The starting design is a 67-residue minibinder set against peptide deformylase from Eubacteriales, an enzyme that removes the formyl group from newly made proteins.

Target: MALRKVLTEGDPTLRKKSRPITAWNERLNVLVADMKETMEAYNGIGLAAPQVGILRRVFVMNIAGEELVAVNPRIVEEEGAVVGEEGCLSLPGLVGDVERPERIILEAEDLEGNTFRQELTGLAAVCVCHETDHLDGILYRDRALSALVDAEERAKERAEEGKEGSDQDEE

Starting binder: QKEEEIFRAFVRKKFLKLKKRYKKRYSKSKSSSRFLLKFSKEEISRFIKGEDFEIFLKIFRPLLFQF

Structure prediction before any mutation:
């Protein structure tokens, strides 16, 4: 396994369409292993192959030990809509509000080439939508409801709102 | 429940890794960065285990979940 460099916004690779995987070989296994290691090193919960400069339709996700490797992912069903916060390893330090389906059905192949379907909600559904967009050269800023903001400033702002709310609005 | 405990531990792990990176890279940075660094491991554990977890998550969500 090897650490790979995560590309940041401005790199034209992030705007290119990734090609499908057509062979399940050791090159794919090595790529996925490297992506998992890279995701962990960057403290991410999802990573798409174009973020490490490889224009192939593959992403990895790990939320609380629930791992997912999705080869040639397709979102075949979407239901509902919820606004949530997103951040991206390729747009470091920024956060934005994006509307995503509340529930999805993901269809993909695993590392053995077997097709699977998985129903996802919440953080996992948001992550899958985000990572799938990367495969089409779409960054979450393209879908954000407003300009992206500094993530540290937003966190500080919320901490200040919590103090004000608890002091005045509880009674 | 066991699943909720696992998720809370995951959030704690993400936050502590984030704090470590901020300490190394931005110890002299803006006051918002210093605010994040003020939380001890003990204080973080109290938030993670207690009723205040949702408040903690709401405050720090912009920093915790990176795709």
């Amino acid at each position: 396994m090897a650490l790979r460099k995560v590309l940041t916004e401005g790199d034209p690779t992030l705007r290119k369409k990734s090609r499908p995987i057509t062979a399940w070989n050791e090159r794919l296994n090595v790529l996925v292993a490297d992506m998992k290691e890279t995701m962990e090193a960057y403290n991410g919960i999802g990573l798409a192959a174009p973020q490490v400069g490889i224009l192939r339709r593959v992403f990895v996700m790990n939320i609380a030990g629930e791992e997912l490797v999705a080869v040639n992912p397709r979102i075949v069903e979407e239901e509902g809509a919820v606004v949530g916060e997103e951040g991206c390893l390729s747009l470091p330090g920024l956060v934005g509000d994006v509307e995503r389906p509340e529930r999805i059905i993901l269809e993909a192949e695993d590392l053995e080439g077997n097709t699977f379907r998985q129903e996802l909600t919440g953080l996992a559904a948001v992550c899958v939508c985000h990572e799938t967009d990367h495969l089409d050269g779409i960054l979450y800023r393209d879908r954000a409801l407003s300009a992206l903001v500094d993530a540290e400033e937003r966190a500080k702002e919320r901490a200040e709102e919590g103090k004000e709310g608890s002091d005045q609005d509880e009674e | 429940q066991k699943e909720e405990e696992i998720f809370r531990a995951f959030v704690r792990k993400k936050f502590l890794k984030l704090k470590k990176r901020y300490k190394k890279r931005y110890s002299k940075s803006k006051s918002s960065s210093r605010f994040l660094l003020k939380f001890s491991k003990e204080e973080i554990s109290r938030f993670i285990k207690g009723e205040d977890f949702e408040i903690f998550l709401k405050i720090f969500r912009p920093l915790l979940f990176q795709f």

The binder's first helix lies along target Glu40 to Ile45, while a loop and its third helix meet the target helix spanning Ala151 to Glu161. Its tail reaches in between target Ile45, Gly87 and His130.

All structures and outcomes here come from computer prediction, with nothing measured in the laboratory. Each round edits the incumbent, the best design so far. Edited residues belong to the binder, and the residues they contact belong to the target.

## Round 1: Third helix

Ile59 rests on target Ala155, Arg158 and Ala159, and Pro62 on Glu85, Val95, Ala151 and Arg154. What happens with Ile59 to Trp and Pro62 to Arg?

Result: Predicted binding is greatly reduced, with no reliable pose. Either larger side chain may crowd the target helix.

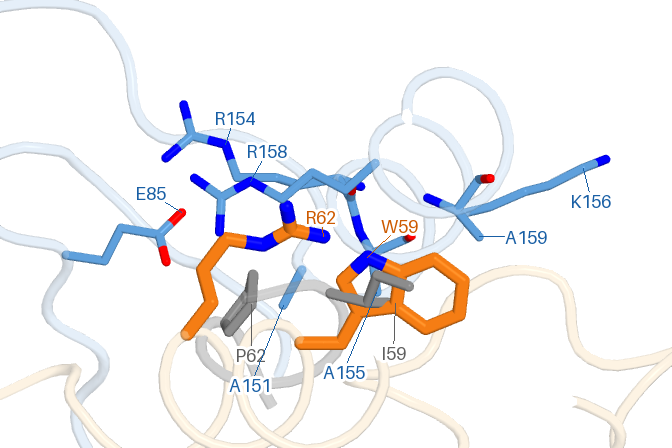
Pro62 to Arg and Ile59 to Trp near target Ala151 and Ala155, with old side chains gray, new ones orange and target residues blue. In every panel, a dashed line is a polar contact in that particular model; the discussion ignores those that don't recur across predictions.

## Round 2: Aromatic side chains

Ile6 touches target Ala64, Pro62 sits against Val95, and Gln66 lies on Gly87 and Leu89. How do Ile6 to Phe, Pro62 to Trp and Gln66 to Tyr fare?

Result: The modelled interaction gets far weaker and the placement becomes uncertain. Both replacements of Pro62 have accompanied large losses, hinting at limited room, though neither came alone.

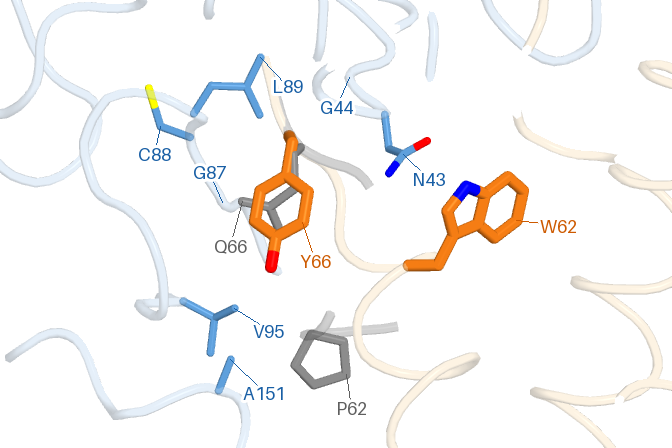
Gln66 to Tyr and Pro62 to Trp near target Leu89 and Val95.

## Round 3: Around target Glu152

Tyr22 hydrogen-bonds to target Glu152, Phe60 grazes Ala155, and Leu63 packs against Ala151 and Glu152. What follows from Tyr22 to Val, Phe60 to Met and Leu63 to Gln?

Result: Predicted binding falls sharply, leaving no dependable pose. Valine cannot make tyrosine's hydrogen bond, and polar glutamine may suit Ala151 poorly.

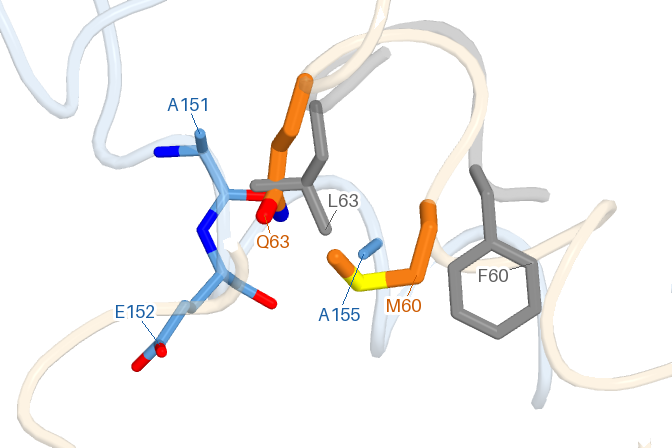
Leu63 to Gln and Phe60 to Met near target Ala151, Glu152 and Ala155.

## Round 4: First helix and loop

Arg21 hydrogen-bonds to the backbone of target Tyr42, Ser33 brushes Glu152, and Arg34 has no lasting contact. What do Arg21 to Met, Ser33 to Asp and Arg34 to Ser do?

Result: Predicted binding is improved, and this becomes the incumbent. Met21 packs on target Tyr42 and Asn43, Ser34 hydrogen-bonds to Glu152, and Asp33 makes no steady contact. The new packing may help, but the edits' contributions cannot be separated.

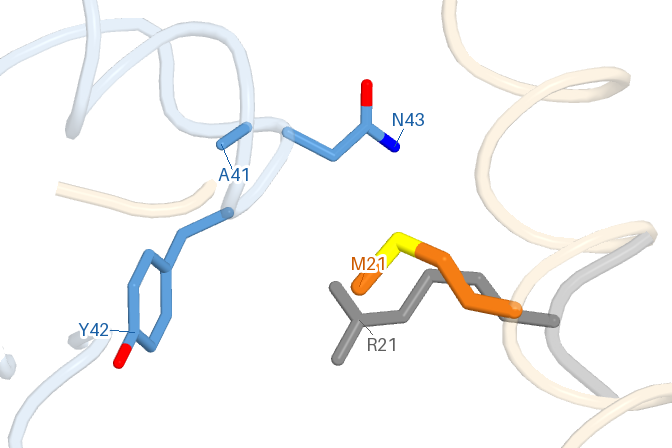
Arg21 to Met beside target Tyr42 and Asn43.

## Round 5: Loop and tail

Ser34 bonds to target Glu152, while Gln66 bonds to the backbones of Ile45 and Cys88. What comes of Ser34 to Asn and Gln66 to Met?

Result: Predicted binding is unchanged, so the incumbent stays. Asn34 loses the bond, suggesting it is dispensable. Met66 keeps the backbone link to target Ile45 and packs along Gly87 to Leu89.

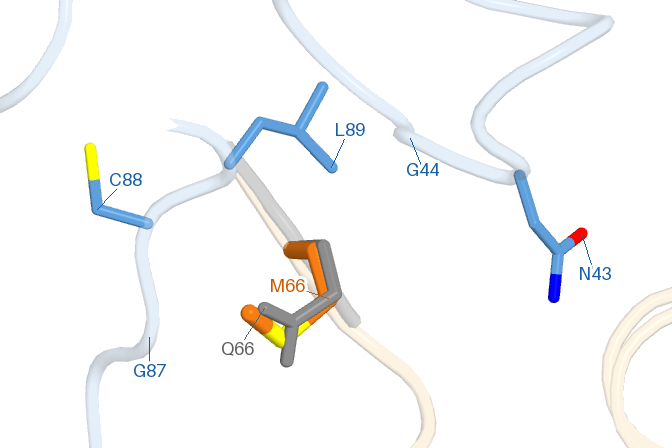
Gln66 to Met beside target Gly87, Cys88 and Leu89.

## Round 6: Loop and third helix

Phe35 covers target Glu152, Ala155, Lys156 and Ala159, Arg61 skims Glu85 and Leu123, and Leu63 meets Ala151 and Glu152. How do Phe35 to Leu, Arg61 to Ala and Leu63 to Glu fare?

Result: The modelled interaction weakens drastically, with no trustworthy pose. Repulsion between Glu63 and target Glu152 is one plausible cause.

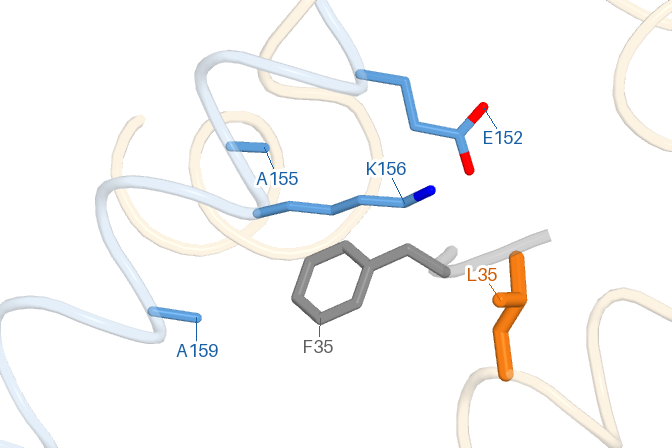
Phe35 to Leu near target Ala155, Lys156 and Ala159.

## Round 7: The lysines at 14 and 58

Lys14 hydrogen-bonds to target Asn43 and Gly44, and Lys58 to Arg158. What happens with Lys14 to Leu and Lys58 to Arg?

Result: Predicted binding holds level. Leu14 trades the Gly44 bond for packing on target Ile45. Arg58 forms a salt bridge with Glu161 but nears the like-charged Arg158, so gains and costs may cancel.

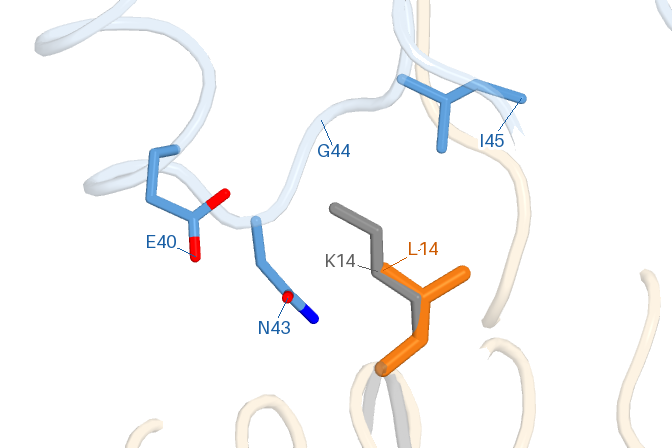
Lys14 to Leu near target Asn43, Gly44 and Ile45.

## Round 8: Positions 10, 35 and 61

Phe10 packs on target Ile45, Ile63 and Ala64, Phe35 spans Glu152 to Ala159, and Arg61 barely reaches Glu85. What do Phe10 to Val, Phe35 to Gln and Arg61 to Tyr bring?

Result: Predicted binding is reduced. Val10 retains only target Ala64, Gln35 loses Ala159, and Tyr61 stays peripheral. Lost hydrophobic coverage is a likely reason.

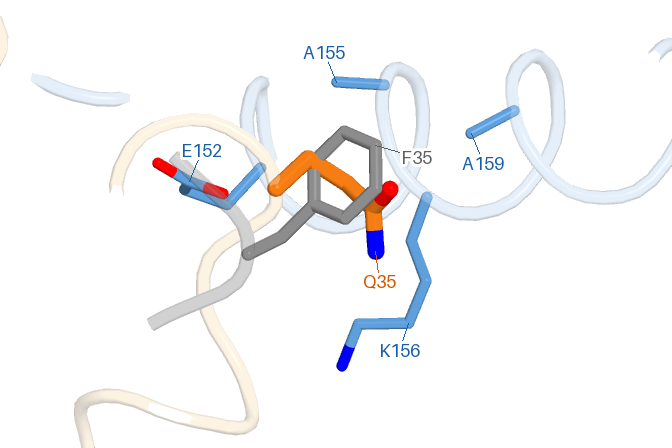
Phe35 to Gln near target Ala155, Lys156 and Ala159.

## Round 9: The phenylalanines at 35 and 67

Phe35 lies on the target helix, and Phe67 fills a pocket lined by target Ile45, Glu86, Leu123, Val126, Cys127 and His130. What follows from Phe35 to Met and Phe67 to Leu?

Result: The modelled interaction is about as strong as before. Met35 keeps target Lys156 and Ala159, while Leu67 loses Leu123 and Val126 but remains in the pocket. Sizeable nonpolar side chains apparently suffice here.

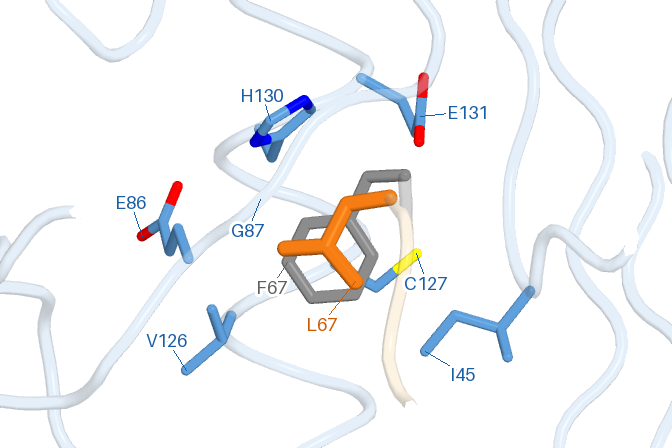
Phe67 to Leu among target Ile45, Cys127 and His130.

## Round 10: Neighbouring leucines

Leu63 packs against target Ala151 and Glu152, and Leu64 grazes Asn43. How do Leu63 to Met and Leu64 to Ile fare?

Result: The modelled interaction gets stronger, and both edits join the incumbent. Met63 touches target Ala151, while Ile64 remains marginal. Binder Lys58 gains a salt bridge to target Glu161 and binder Phe60 packs on Ala155, so the benefit may come from the helix settling differently.

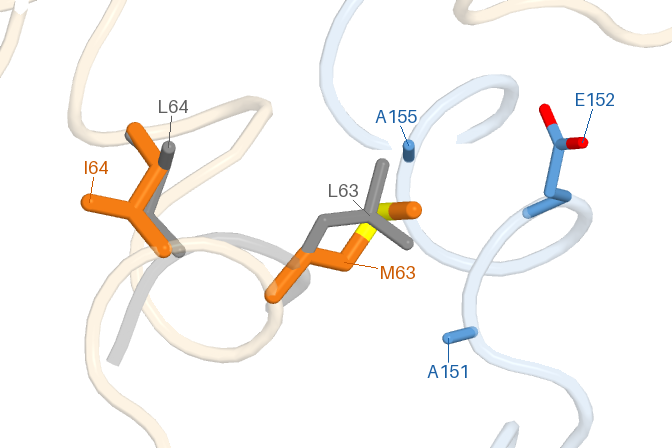
Leu63 to Met and Leu64 to Ile, with target Ala151, Glu152 and Ala155.

## Round 11: Positions 24 and 65

Lys24 has no steady contact, and Phe65 packs on target Ile45 and Leu123. What comes of Lys24 to Glu and Phe65 to Leu?

Result: Predicted binding is reduced. Leu65 keeps the same partners and Glu24 has none, but binder Phe67 loses its bond to target Gln51. Leucine may seat the tail less well, although the charge reversal could also matter.

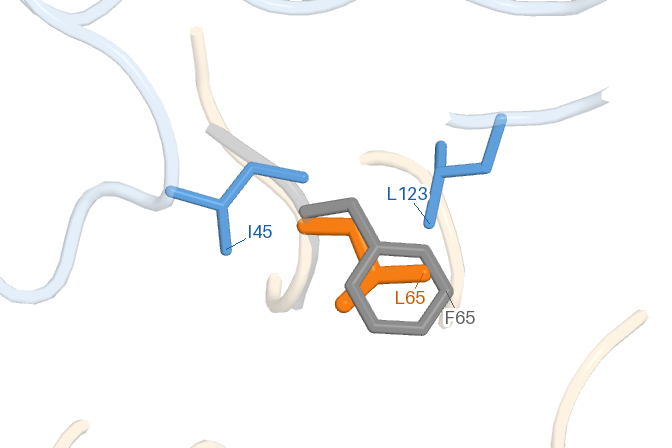
Phe65 to Leu beside target Ile45 and Leu123.

## Round 12: First helix and last residue

Met21 rests on target Tyr42 and Asn43, Tyr22 on Glu152, and Phe67 in its pocket. What happens with Met21 to Tyr, Tyr22 to Arg and Phe67 to Ala?

Result: Predicted binding drops steeply, and no convincing pose remains. Alanine would leave the pocket mostly empty, a likely contributor.

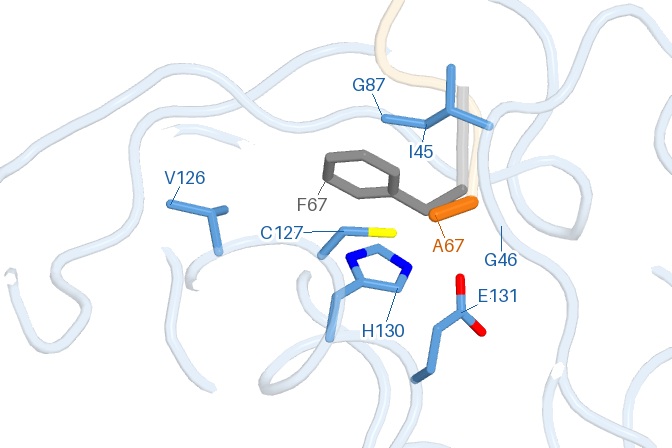
Phe67 to Ala among target Ile45, Val126 and His130.

## Round 13: Positions 18 and 58

Leu18 brushes target Asn43, and Lys58 touches Arg158 and pairs with Glu161. What do Leu18 to Arg and Lys58 to Ser do?

Result: There is no clear change in predicted binding. Arg18 bonds to the backbone of target Asn43, and Ser58 gives up the salt bridge. Either that bridge matters little or the new bond compensates.

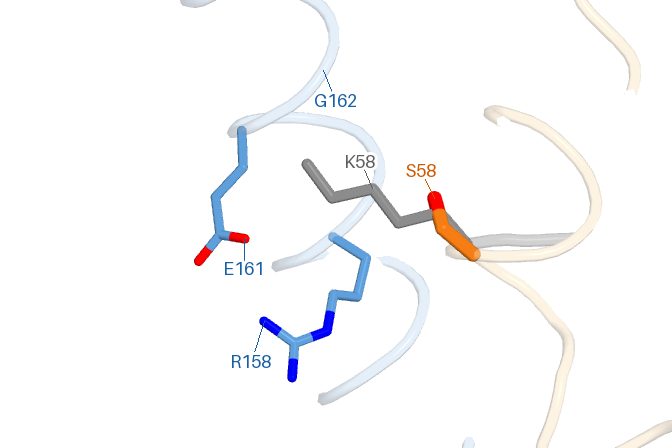
Lys58 to Ser near target Arg158 and Glu161.

## Round 14: Positions 6, 59 and 67

Ile6 now only grazes target Ala64, Ile59 packs on Ala155, Arg158 and Ala159, and Phe67 occupies the pocket. How do Ile6 to Met, Ile59 to Thr and Phe67 to Met fare?

Result: Predicted binding is unchanged. Met6 stays marginal, Thr59 keeps both alanines, and Met67 preserves the backbone bonds and most pocket contacts, probably enough to hold the tail.

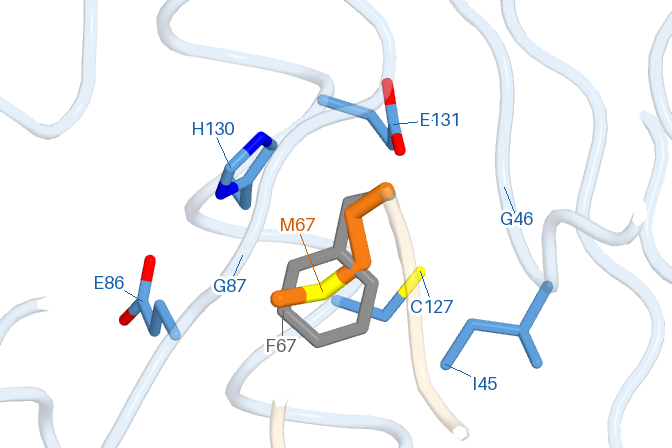
Phe67 to Met among target Ile45, Cys127 and His130.

## Round 15: The isoleucines at 6 and 64

Ile6 skims target Ala64, and Ile64 skims Asn43. What follows from Ile6 to Met and Ile64 to Val?

Result: The modelled interaction stays much the same. Both replacements remain at the fringe, where modest nonpolar swaps presumably matter little.

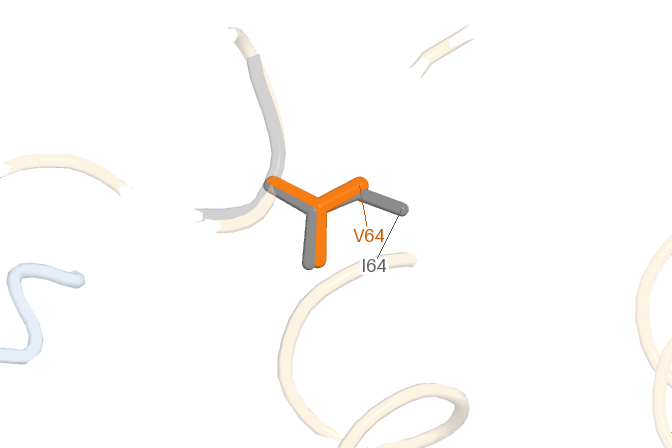
Ile64 to Val, with no target residue close enough to draw.

## Round 16: Positions 35 and 66

Phe35 covers target Ala155, Lys156 and Ala159, and Gln66 lies on Gly87 and Leu89. What comes of Phe35 to Ala and Gln66 to His?

Result: Predicted binding is greatly reduced, and the binder cannot be placed reliably. Alanine removes most of the packing surface, and a ring at 66 may fit poorly, echoing tyrosine in round 2.

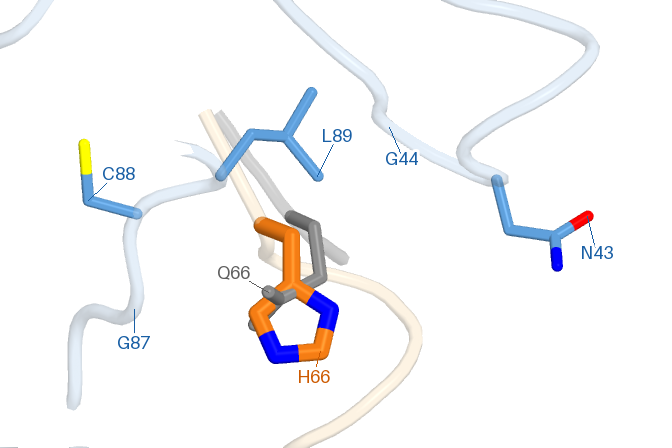
Gln66 to His near target Gly87 and Leu89.

## Round 17: First helix and tail

Ile6 brushes target Ala64, Phe65 bridges Ile45 and Leu123, and Gln66 lies on Gly87 and Leu89. What happens with Ile6 to Leu, Phe65 to Trp and Gln66 to Ile?

Result: The modelled interaction gets weaker. Leu6 stays peripheral and Ile66 keeps its backbone bond, but Trp65 loses target Ile45. Binder Phe67 again loses its Gln51 bond, suggesting the tail is sensitive to shape at 65.

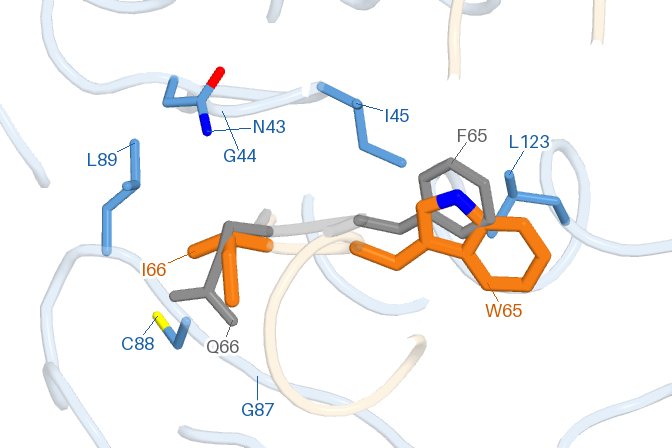
Gln66 to Ile and Phe65 to Trp near target Ile45, Leu89 and Leu123.

## Round 18: Polar contacts

Lys14 bonds to target Glu40, Asn43 and Gly44, Ser34 to Glu152, and Lys58 to Glu161. How do Lys14 to Gly, Ser34 to Ala and Lys58 to Glu fare?

Result: Predicted binding suffers a large loss, and the pose shifts. Gly14 and Ala34 make no lasting contact, while Glu58 has only a backbone bond to target Arg158. Glycine may loosen the first helix, and glutamate may repel target Glu161.

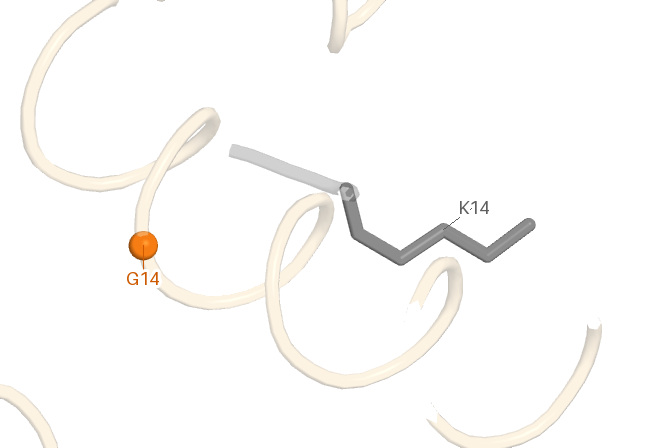
Lys14 to Gly, with no target residue near enough to draw.

## Round 19: Positions 22, 35 and 61

Tyr22 packs on target Glu152, Phe35 covers Ala155, Lys156 and Ala159, and Arg61 bonds to the backbone of Glu85. What do Tyr22 to Phe, Phe35 to His and Arg61 to Leu bring?

Result: Predicted binding is reduced. Phe22 and His35 keep their partners, but Leu61 loses the bond and binder Lys58 loses its salt bridge. Those losses, or histidine's greater polarity, could be responsible.

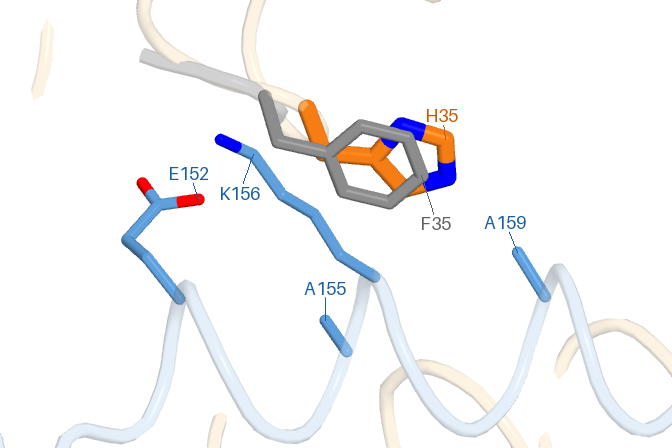
Phe35 to His near target Ala155, Lys156 and Ala159.

## What the target wants

The best design is the incumbent from round 10, carrying Arg21 to Met, Ser33 to Asp, Arg34 to Ser, Leu63 to Met and Leu64 to Ile. Its interface is confidently modelled, and its predicted binding is improved over the start.

Final binder: QKEEEIFRAFVRKKFLKLKKMYKKRYSKSKSSDSFLLKFSKEEISRFIKGEDFEIFLKIFRPMIFQF

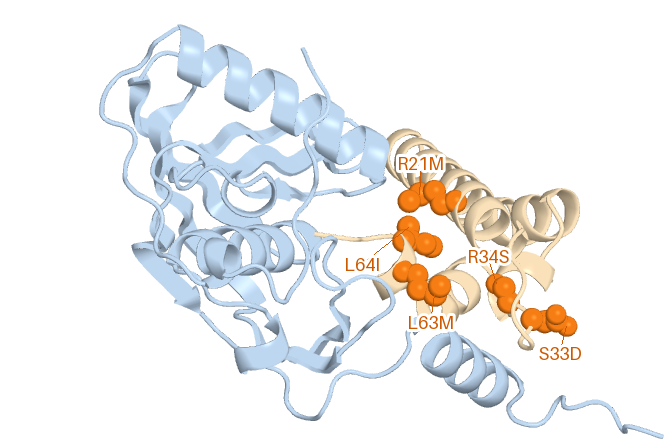
The final complex, with the target pale blue, the binder pale orange and side chains that differ from the start as orange spheres.

Because edits always came in groups, preferences at single positions are inferences. The predictions favor a binder tail that hydrogen-bonds to the backbones of target Ile45, Gly87 and Leu89, with Phe, Leu or Met at 67 filling the pocket. They favor Phe at 65 and a flexible, unbranched Gln or Met at 66.

Against the target helix, they favor Phe or Met at binder position 35, a compact Ile or Thr at 59, Pro at 62 and nonpolar Met at 63, with Tyr22 and Arg61 retained. On the binder's first helix, they favor Phe10 against target Ile45, Lys or Leu at 14, and Met21 against target Tyr42. Binder positions 6 and 64 tolerate modest nonpolar swaps.

The changes to avoid, going by the predictions, are alanine at 35 or 67, glycine at 14, bulky residues at 59 or 62, rings at 66, polar residues at 63, and glutamate at 58, close to the target's own Glu161.